The surface this binder covers on acyl-coenzyme A thioesterase THEM4 is an exposed β-strand edge beside a helix rich in glycine and alanine, flanked by loops and a helical stretch near the C-terminus. The 73-residue minibinder pairs its first strand with that edge and lays the rest of its sheet over the neighboring surface. All structures and binding effects described here are predicted by computation, not measured in a laboratory.

The target sequence is MSTWTLPEGLEAVSRGPGAPASGAALNPGWPRRFSSPGPEEDLWGTRFYAGDGASVTGQFEVLPELEGGPGVIHGGVMAAIFDELQGVLGIVTQLIAVTAHLEVDYRRPIPVGATVHLTSAVEGRSGRKLYTTASARIDGELVASSQGIFVIIDPDAHYGDGASRALGISP

The binder starts as EYHPGGSAKNFRNMKVIVDVKRELDVKTKIFRKTFTFYREKNGKLVEIAIVTFTWKDGKLYVEAKDNPENLKD

This is the structural model for those sequences.
Amino acid sequence: MSTWTLPEGLEAVSRGPGAPASGAALNPGWPRRFSSPGPEEDLWGTRFYAGDGASVTGQFEVLPELEGGPGVIHGGVMAAIFDELQGVLGIVTQLIAVTAHLEVDYRRPIPVGATVHLTSAVEGRSGRKLYTTASARIDGELVASSQGIFVIIDPDAHYGDGASRALGISP
Amino acid sequence: EYHPGGSAKNFRNMKVIVDVKRELDVKTKIFRKTFTFYREKNGKLVEIAIVTFTWKDGKLYVEAKDNPENLKD
């Protein structure tokens, strides 16, 4: 069955020692390079911020270019935003990880023109697996949610030599 | 530049399971994310869409292919 339930006995995950301060904007270049090696600009107008714990917040406006159905966001774009949102948890935790599993619960239509507020946190870890959650709200009302499993990696071992440099990850 | 396409737009009132595949060519810096979407139908996971994001030369390209029969129920 496809239902994902958060495992019991997960280890807590804290902010990493080099994490940006709570409330700090997470620059598009760093998050994009870590989870997506595209250009440093924010193509979807999405803003992410470091949270208090192993968490991040964010927001975006549903621009007309993000339309899928008439007047509502493209489902694939929403999933990609959830993937990026949960991926940038790696900046706060200082753990480089990639998506192994993602679920999205599309609860309500997300209209073009809406301001969508995002939250996400690491719920815990088991070995190299990070278990994450995320929520999207419009005017406080939950419109979509997501759950993820991210696997901690070495980018060069995972993608090949030079991947850290290509993704903008030190050295 | 974003170029949405396909019928993945019909995801509403459902839980969707997403498989994410990443491909990186370190020499050209072409990056591709392929999202394969599934829903539960009669106790089994069925593929309802594939959306591919390709990042090349500072631009984002989006391709989508769906299985609309698997969205019906």
């Amino acid at each position: 069955m496809s239902t994902w339930t958060l495992p019991e006995g997960l280890e807590a995950v804290s902010r990493g020692p080099g994490a940006p301060a709570s409330g700090a904007a997470l620059n598009p270049g760093w998050p994009r390079r870590f989870s997506s090696p595209g250009p440093e600009e924010d193509l979807w107008g999405t803003r992410f911020y470091a949270g208090d714990g192993a968490s991040v917040t964010g927001q975006f406006e549903v621009l007309p270019e993000l339309e899928g159905g008439p007047g509502v966001i493209h489902g694939g774009v929403m999933a990609a935003i959830f993937d990026e949102l949960q991926g940038v948890l790696g900046i706060v935790t200082q753990l480089i990880a990639v998506t192994a599993h993602l679920e999205v619960d599309y609860r309500r239509p997300i209209p073009v023109g809406a301001t969508v507020h995002l939250t996400s946190a690491v719920e815990g870890r088991s070995g190299r697996k990070l278990y994450t959650t995320a929520s999207a709200r419009i005017d406080g009302e939950l419109v979509a949610s997501s759950q993820g499993i991210f696997v901690i990696i070495d980018p060069d071992a995972h993608y090949g030599d030079g991947a850290s440099r290509a993704l903008g990850i030190s050295p | 530049e974003y170029h949405p396409g396909g019928s993945a737009k019909n995801f509403r009132n459902m839980k969707v399971i997403v498989d994410v595949k990443r491909e990186l060519d370190v020499k050209t810096k072409i990056f591709r994310k392929t999202f394969t979407f599934y829903r539960e139908k009669n106790g089994k996971l069925v593929e309802i869409a594939i959306v591919t994001f390709t990042w090349k030369d500072g631009k984002l390209y989006v391709e989508a292919k769906d299985n609309p029969e698997n969205l019906k129920d």

Every replacement is in the binder, and each mutant is compared with the baseline, the best design so far.

Is the Val18Trp mutant likely to gain or lose affinity? It is predicted to lose a great deal. Val18, in the first strand, forms a backbone hydrogen bond with the target's Leu102 and rests against its side chain. The mutant cannot be placed reliably on the target, which suggests that tryptophan is too bulky for this seam.

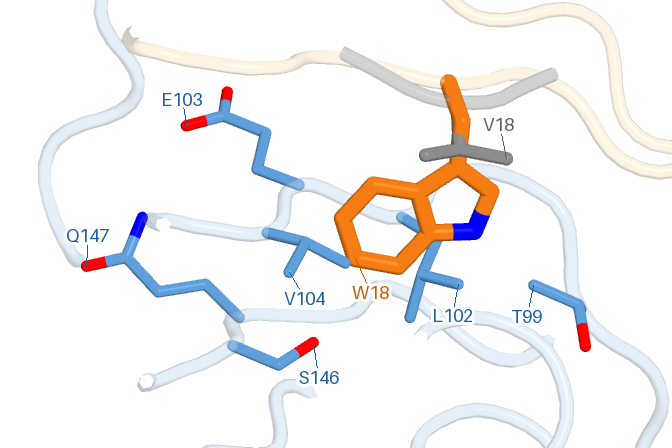
Val18Trp is overlaid on the baseline pose near target Leu102 and Val104, with the old side chain gray, the new one orange and target residues blue. Throughout, dashed lines are the polar contacts of just the one model drawn; the discussion ignores those that don't recur across predictions.

Will Met14Gln let the binder engage the target more strongly? No, about as strongly, by prediction. Both residues make the same first-strand backbone hydrogen bond with the target's Tyr106, a contact that needs no particular side chain. Methionine stays.

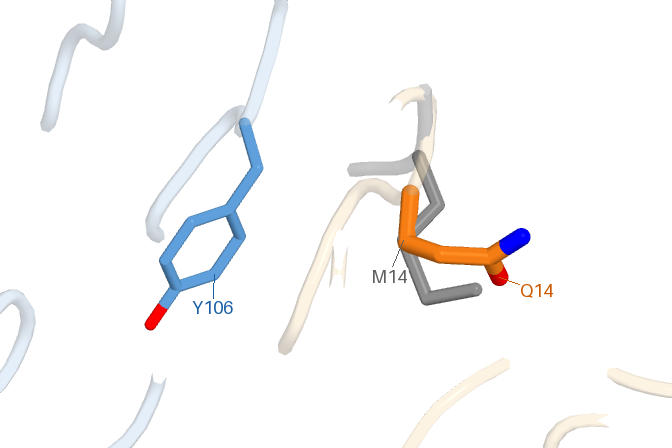
Met14Gln is shown beside target Tyr106.

Is binding gained or reduced with Leu60Met? Neither; predicted binding is essentially unchanged. This fourth-strand position trades the target's Leu43 for its Trp44, one hydrophobic partner for another, and the baseline stands.

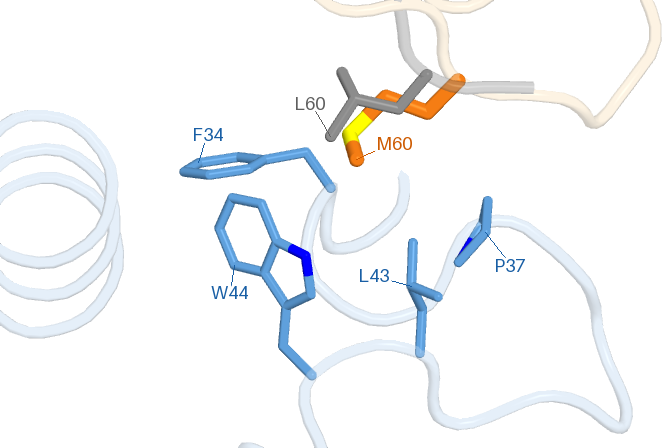
Leu60Met appears with target Leu43 and Trp44.

Is Phe53Gln likely to raise or lower affinity? Probably neither, as computed affinity holds. Phe53, in the third strand, sits against the target's Trp44 and Ala80, which polar glutamine only grazes. The aromatic ring seems dispensable, though this mutant is not adopted.

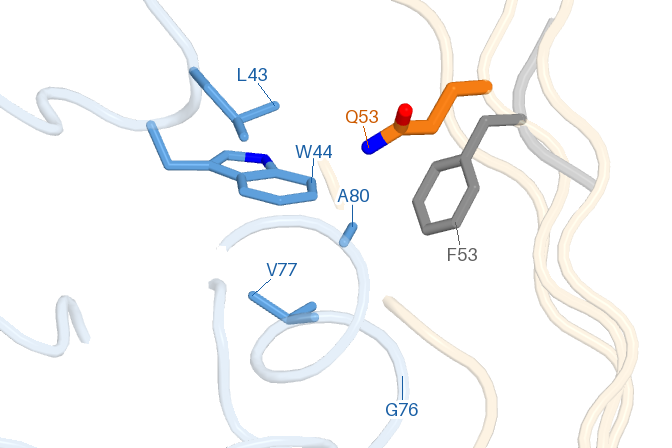
Phe53Gln is drawn near target Trp44 and Ala80.

Will Phe31Ala, Phe35Lys and Gly43Val together strengthen binding? No, predicted binding is weaker, with no dependable placement on the target. In the baseline's second strand, Phe31 skims the target's Tyr159 and Phe35 covers its Ala80 and Asp83, while the binder's loop residue Gly43 has no lasting contact. Putting a charge where a ring covers the helix is a plausible cause, but the three effects cannot be separated.

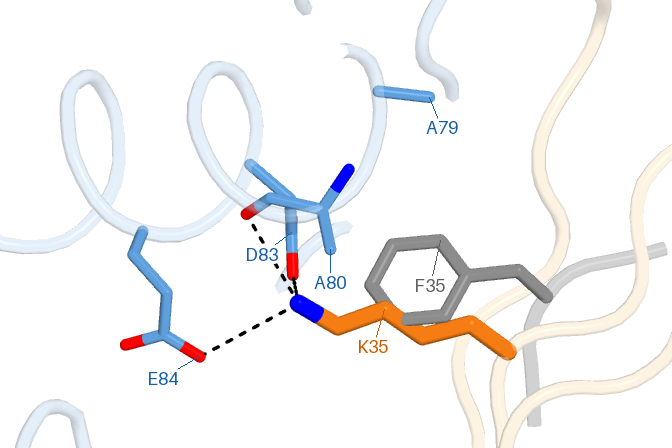
Phe35Lys is shown with target Ala80, Asp83 and Glu84.

Is binding gained or reduced with Lys29His? Neither, in the model. Histidine at this second-strand position settles against the target's Ala166, which lysine only brushes, but the closer fit brings no clear benefit. Lysine remains.

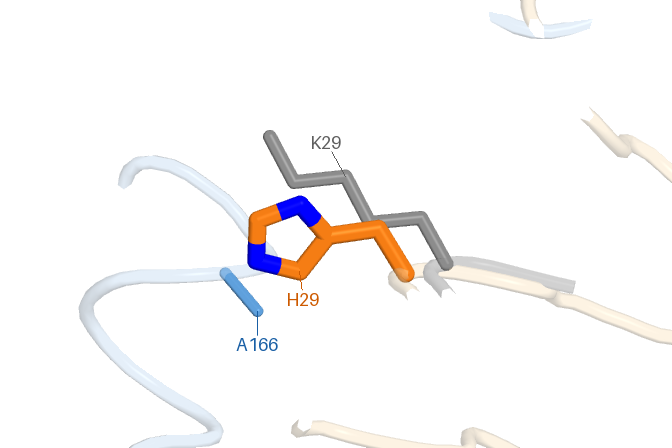
Lys29His appears beside target Ala166.

Is a mutant with Val16Ile, Ile17Thr and Phe31Tyr likely to gain or lose affinity? It is expected to lose. Ile16 preserves valine's contacts with the target's Val104 and Tyr106, but the smaller Thr17 no longer leans on target Glu103. Tyr31 trades a glancing contact with target Tyr159 for others with target Trp30 and Arg32. The binder's Met14 also loses its backbone hydrogen bond, so the trio may loosen the strand pairing.

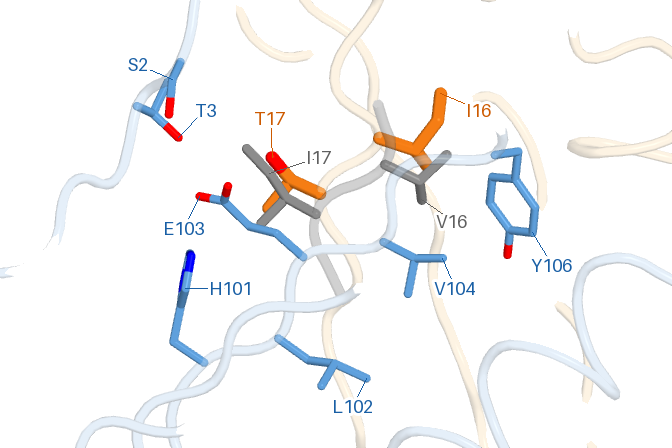
Val16Ile and Ile17Thr are shown along target Glu103, Val104 and Tyr106.

Will Arg22Ala let the binder engage more strongly? Yes, predicted binding improves, and this becomes the baseline. Arg22, in the first strand, forms a salt bridge with the target's Asp83, hydrogen-bonds to its Thr99 and lies against its Val98, Thr99 and Tyr159. Alanine keeps only a faint touch on that tyrosine. The contacts do not explain the gain; perhaps confining a long, charged side chain costs more than its bonds repay.

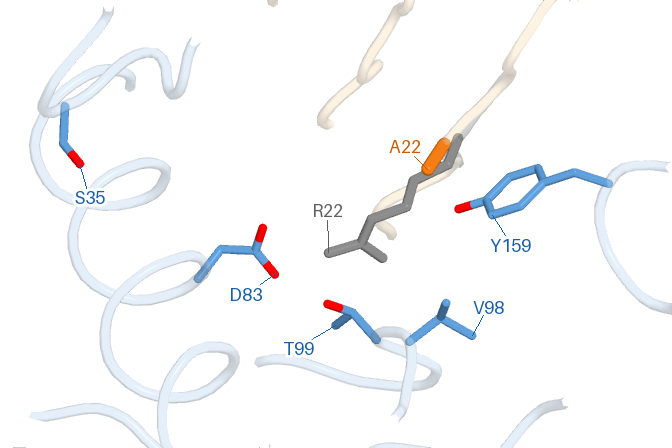
Arg22Ala is drawn with target Asp83, Thr99 and Tyr159.

Is binding gained or reduced with Gly58Asp? Neither; the prediction hardly moves. This loop glycine has no consistent partner, and aspartate only just reaches the target's Trp30, so glycine stays.

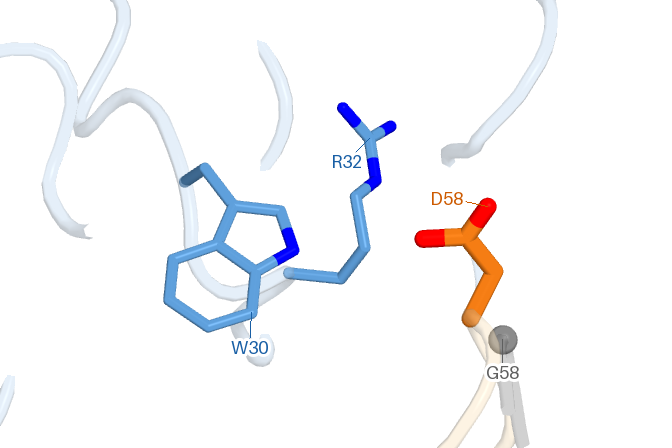
Gly58Asp appears near target Trp30 and Arg32.

Are Asn13Ile, Val20Gln and Glu23Trp, all in the first strand, likely to raise or lower affinity? Together they lower predicted affinity. Ile13 lacks asparagine's backbone hydrogen bond with the target's Tyr106. Val20 nestles among target Asp83, Thr99 and Leu102, whereas glutamine hydrogen-bonds to the first two and leaves the leucine. Trp23 loses glutamate's slight contact with target Tyr159, and the whole binder shifts. The new polar bonds apparently cannot offset the lost pairing and packing.

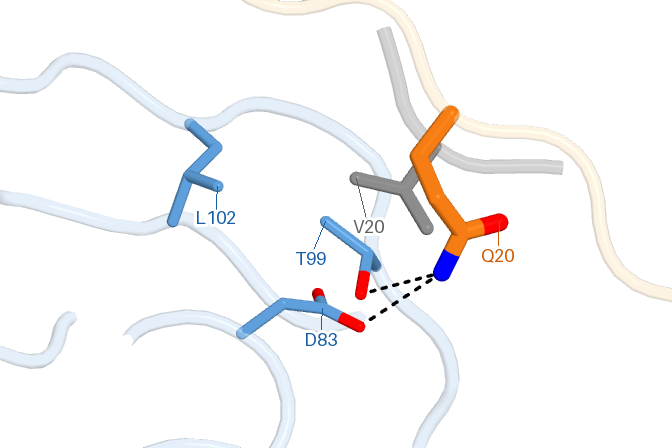
Val20Gln is shown among target Asp83, Thr99 and Leu102.

Will Lys9His tighten the binder's hold? No, the modelled hold is about the same. The loop lysine skims the target's Gly69, His74 and Gly75, while histidine rests on target His74 and makes a backbone hydrogen bond with target Gly75. Despite these added contacts, the baseline is unchanged.

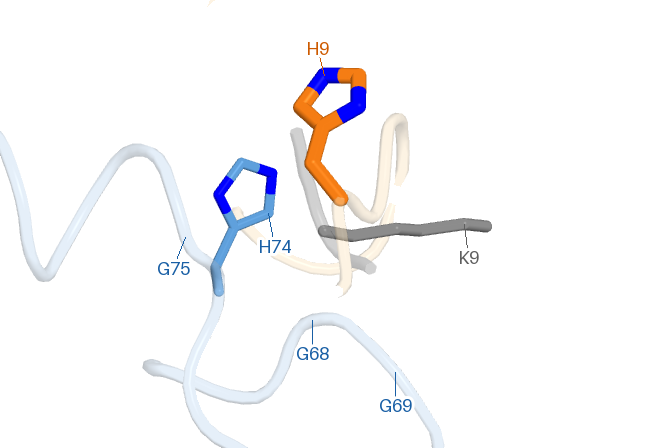
Lys9His appears with target Gly69, His74 and Gly75.

Is binding gained or reduced with Pro4Phe, Val51Leu and Phe53Leu? Gained, by prediction, and all three join the baseline. In the N-terminal loop, Pro4 touches the target's His74, whereas phenylalanine reaches its Val77. In the third strand, Val51 only grazes target His74, but the longer leucine sits on target Gly76. Leu53 keeps target Trp44 and gives up target Ala80. The set may fit nonpolar side chains more closely around the helix, though no single replacement can be credited.

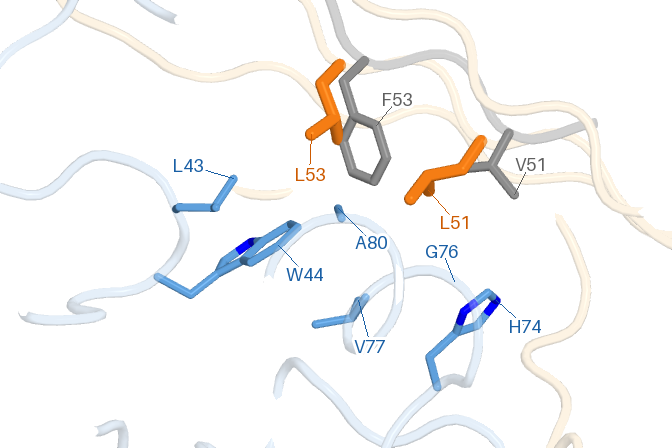
Phe53Leu and Val51Leu are drawn with target Trp44, His74, Gly76 and Ala80.

Is the Phe37Leu mutant likely to gain or lose affinity? It is predicted to gain, and is carried forward. Phe37, in the second strand, touches the target's Gly76 and Ala79, while leucine touches only the glycine. Elsewhere, binder Phe4 now meets target His74, binder Asp66 hydrogen-bonds to that histidine, and binder Ile17 regains target Glu103. A smaller side chain may let the surrounding sheet settle closer.

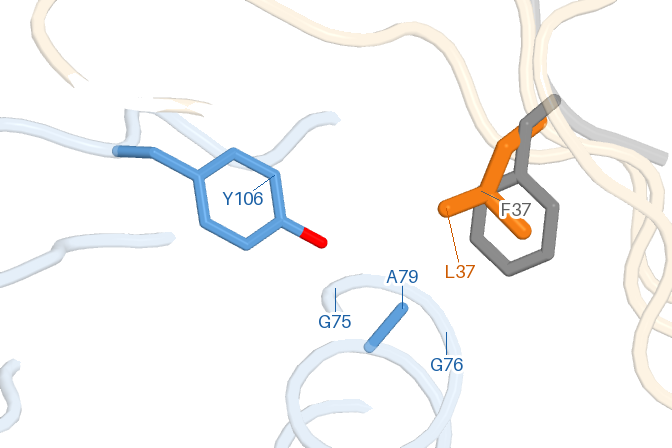
Phe37Leu is shown against target Gly76 and Ala79.

Will Asn10Val make the binder engage more strongly? No, about as strongly in the model. Valine keeps this loop position's contact with the target's Val72 and adds its Pro109. Both suit a nonpolar side chain, yet there is no clear advantage, and asparagine stays.

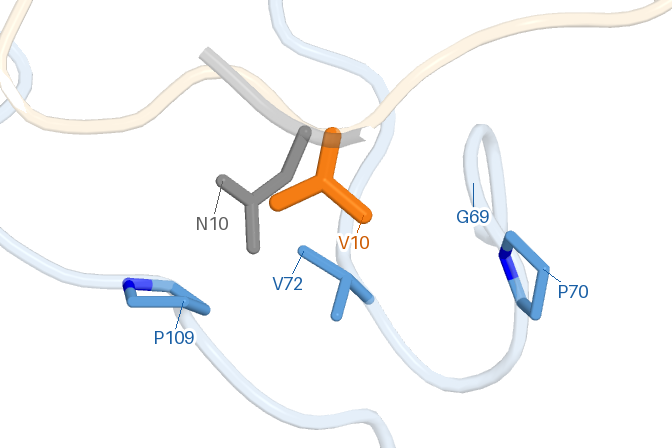
Asn10Val appears near target Val72 and Pro109.

Is binding gained or reduced with Lys15Trp? Neither; computed binding holds, and lysine is retained. Its salt bridge from the first strand to the target's Glu103 gives way to a hydrogen bond and packing there, plus contacts with target Met1, Ser2 and Thr3. Binder Ile17 loses that same glutamate, so gains and losses may cancel.

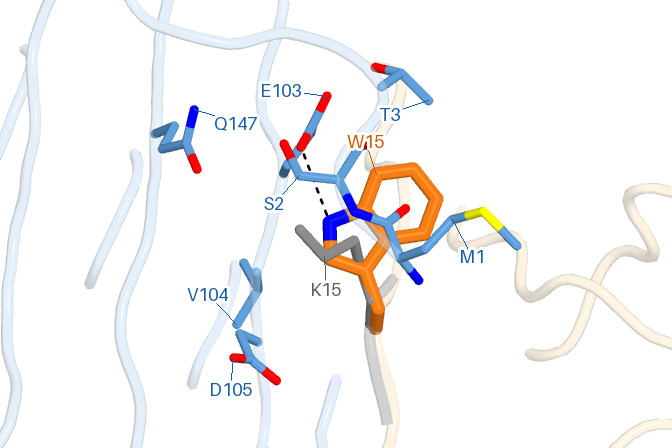
Lys15Trp is drawn with target Met1, Ser2, Thr3 and Glu103.

Is Leu24Met likely to raise or lower affinity? Neither is expected. Both hydrophobic side chains reach from the first strand to the target's Tyr159, Ala163 and Leu167, and the baseline keeps leucine.

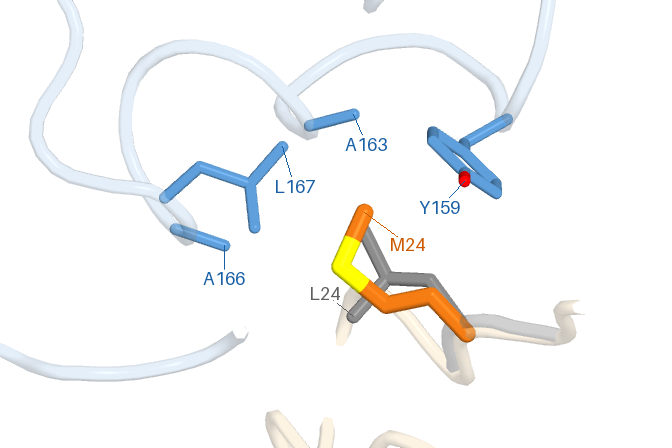
Leu24Met is shown with target Tyr159, Ala163 and Leu167.

Will Val26Tyr, Leu51His and Trp55Leu let the binder engage more strongly? No, predicted binding is far weaker. The loop residue Val26 lies on the target's Gly162 and Ala163, while tyrosine spreads over its Tyr159, Ala163, Ala166 and Leu167, two of which binder Leu24 loses. His51 brings a polar ring to target Gly76 in leucine's place. In the third strand, Trp55 covers target Ser35, Ser36 and Pro37 and hydrogen-bonds to the backbone of the first, whereas leucine meets only target Phe34. The binder shifts position, and any of the three could contribute.

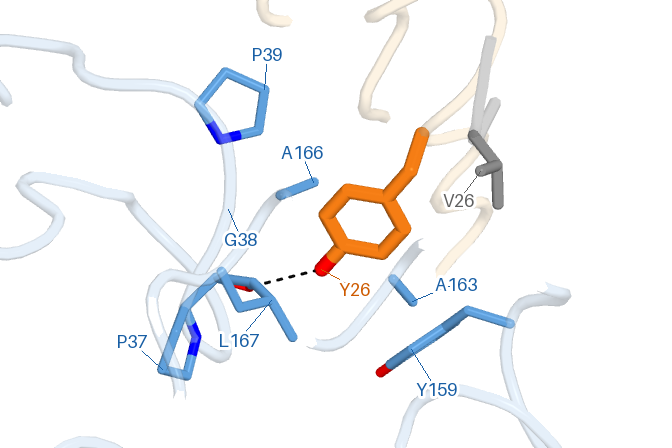
Val26Tyr appears with target Tyr159, Ala163, Ala166 and Leu167.

The best design carries Pro4Phe, Arg22Ala, Phe37Leu, Val51Leu and Phe53Leu. It has a confidently modelled interface and is predicted to bind far better than the start.

Its sequence is EYHFGGSAKNFRNMKVIVDVKAELDVKTKIFRKTFTLYREKNGKLVEIAILTLTWKDGKLYVEAKDNPENLKD

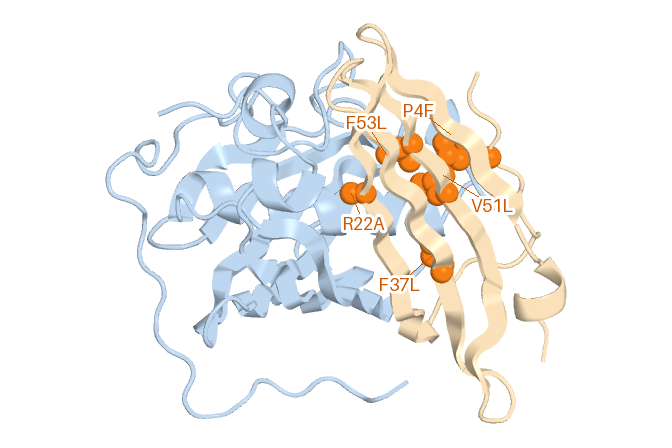
The final complex shows the target in pale blue and the binder in pale orange, with side chains that differ from the start as orange spheres.

For this target, the predictions favor an unbroken strand pairing, with binder positions 13, 14, 16 and 18 bonded to the backbone of the target's Tyr106, Val104 and Leu102. Compact, branched side chains suit this stretch of the binder: valine at 16, 18 and 20, and isoleucine at 17. Further along, position 22 does better with alanine than with a salt-bridging arginine.

Around the target's glycine-rich helix, the preference is for well-fitted hydrophobic groups, with phenylalanine at binder positions 4 and 35 and leucine at 37 and 51, while position 53 is more tolerant. At the flanks, the best design keeps Leu24 and Val26 against the target's C-terminal stretch and Trp55 on its serine-proline loop.

The clearest thing to avoid is tryptophan's bulk at binder position 18. Polar or charged residues at 20, 35 and 51 and the loss of Trp55 are also suspect, although each appears only alongside other replacements. Extra contacts at binder positions 9, 10, 15 and 29 leave predicted affinity about level, so the predictions favor a good fit along the strand and helix over simply touching more of the target.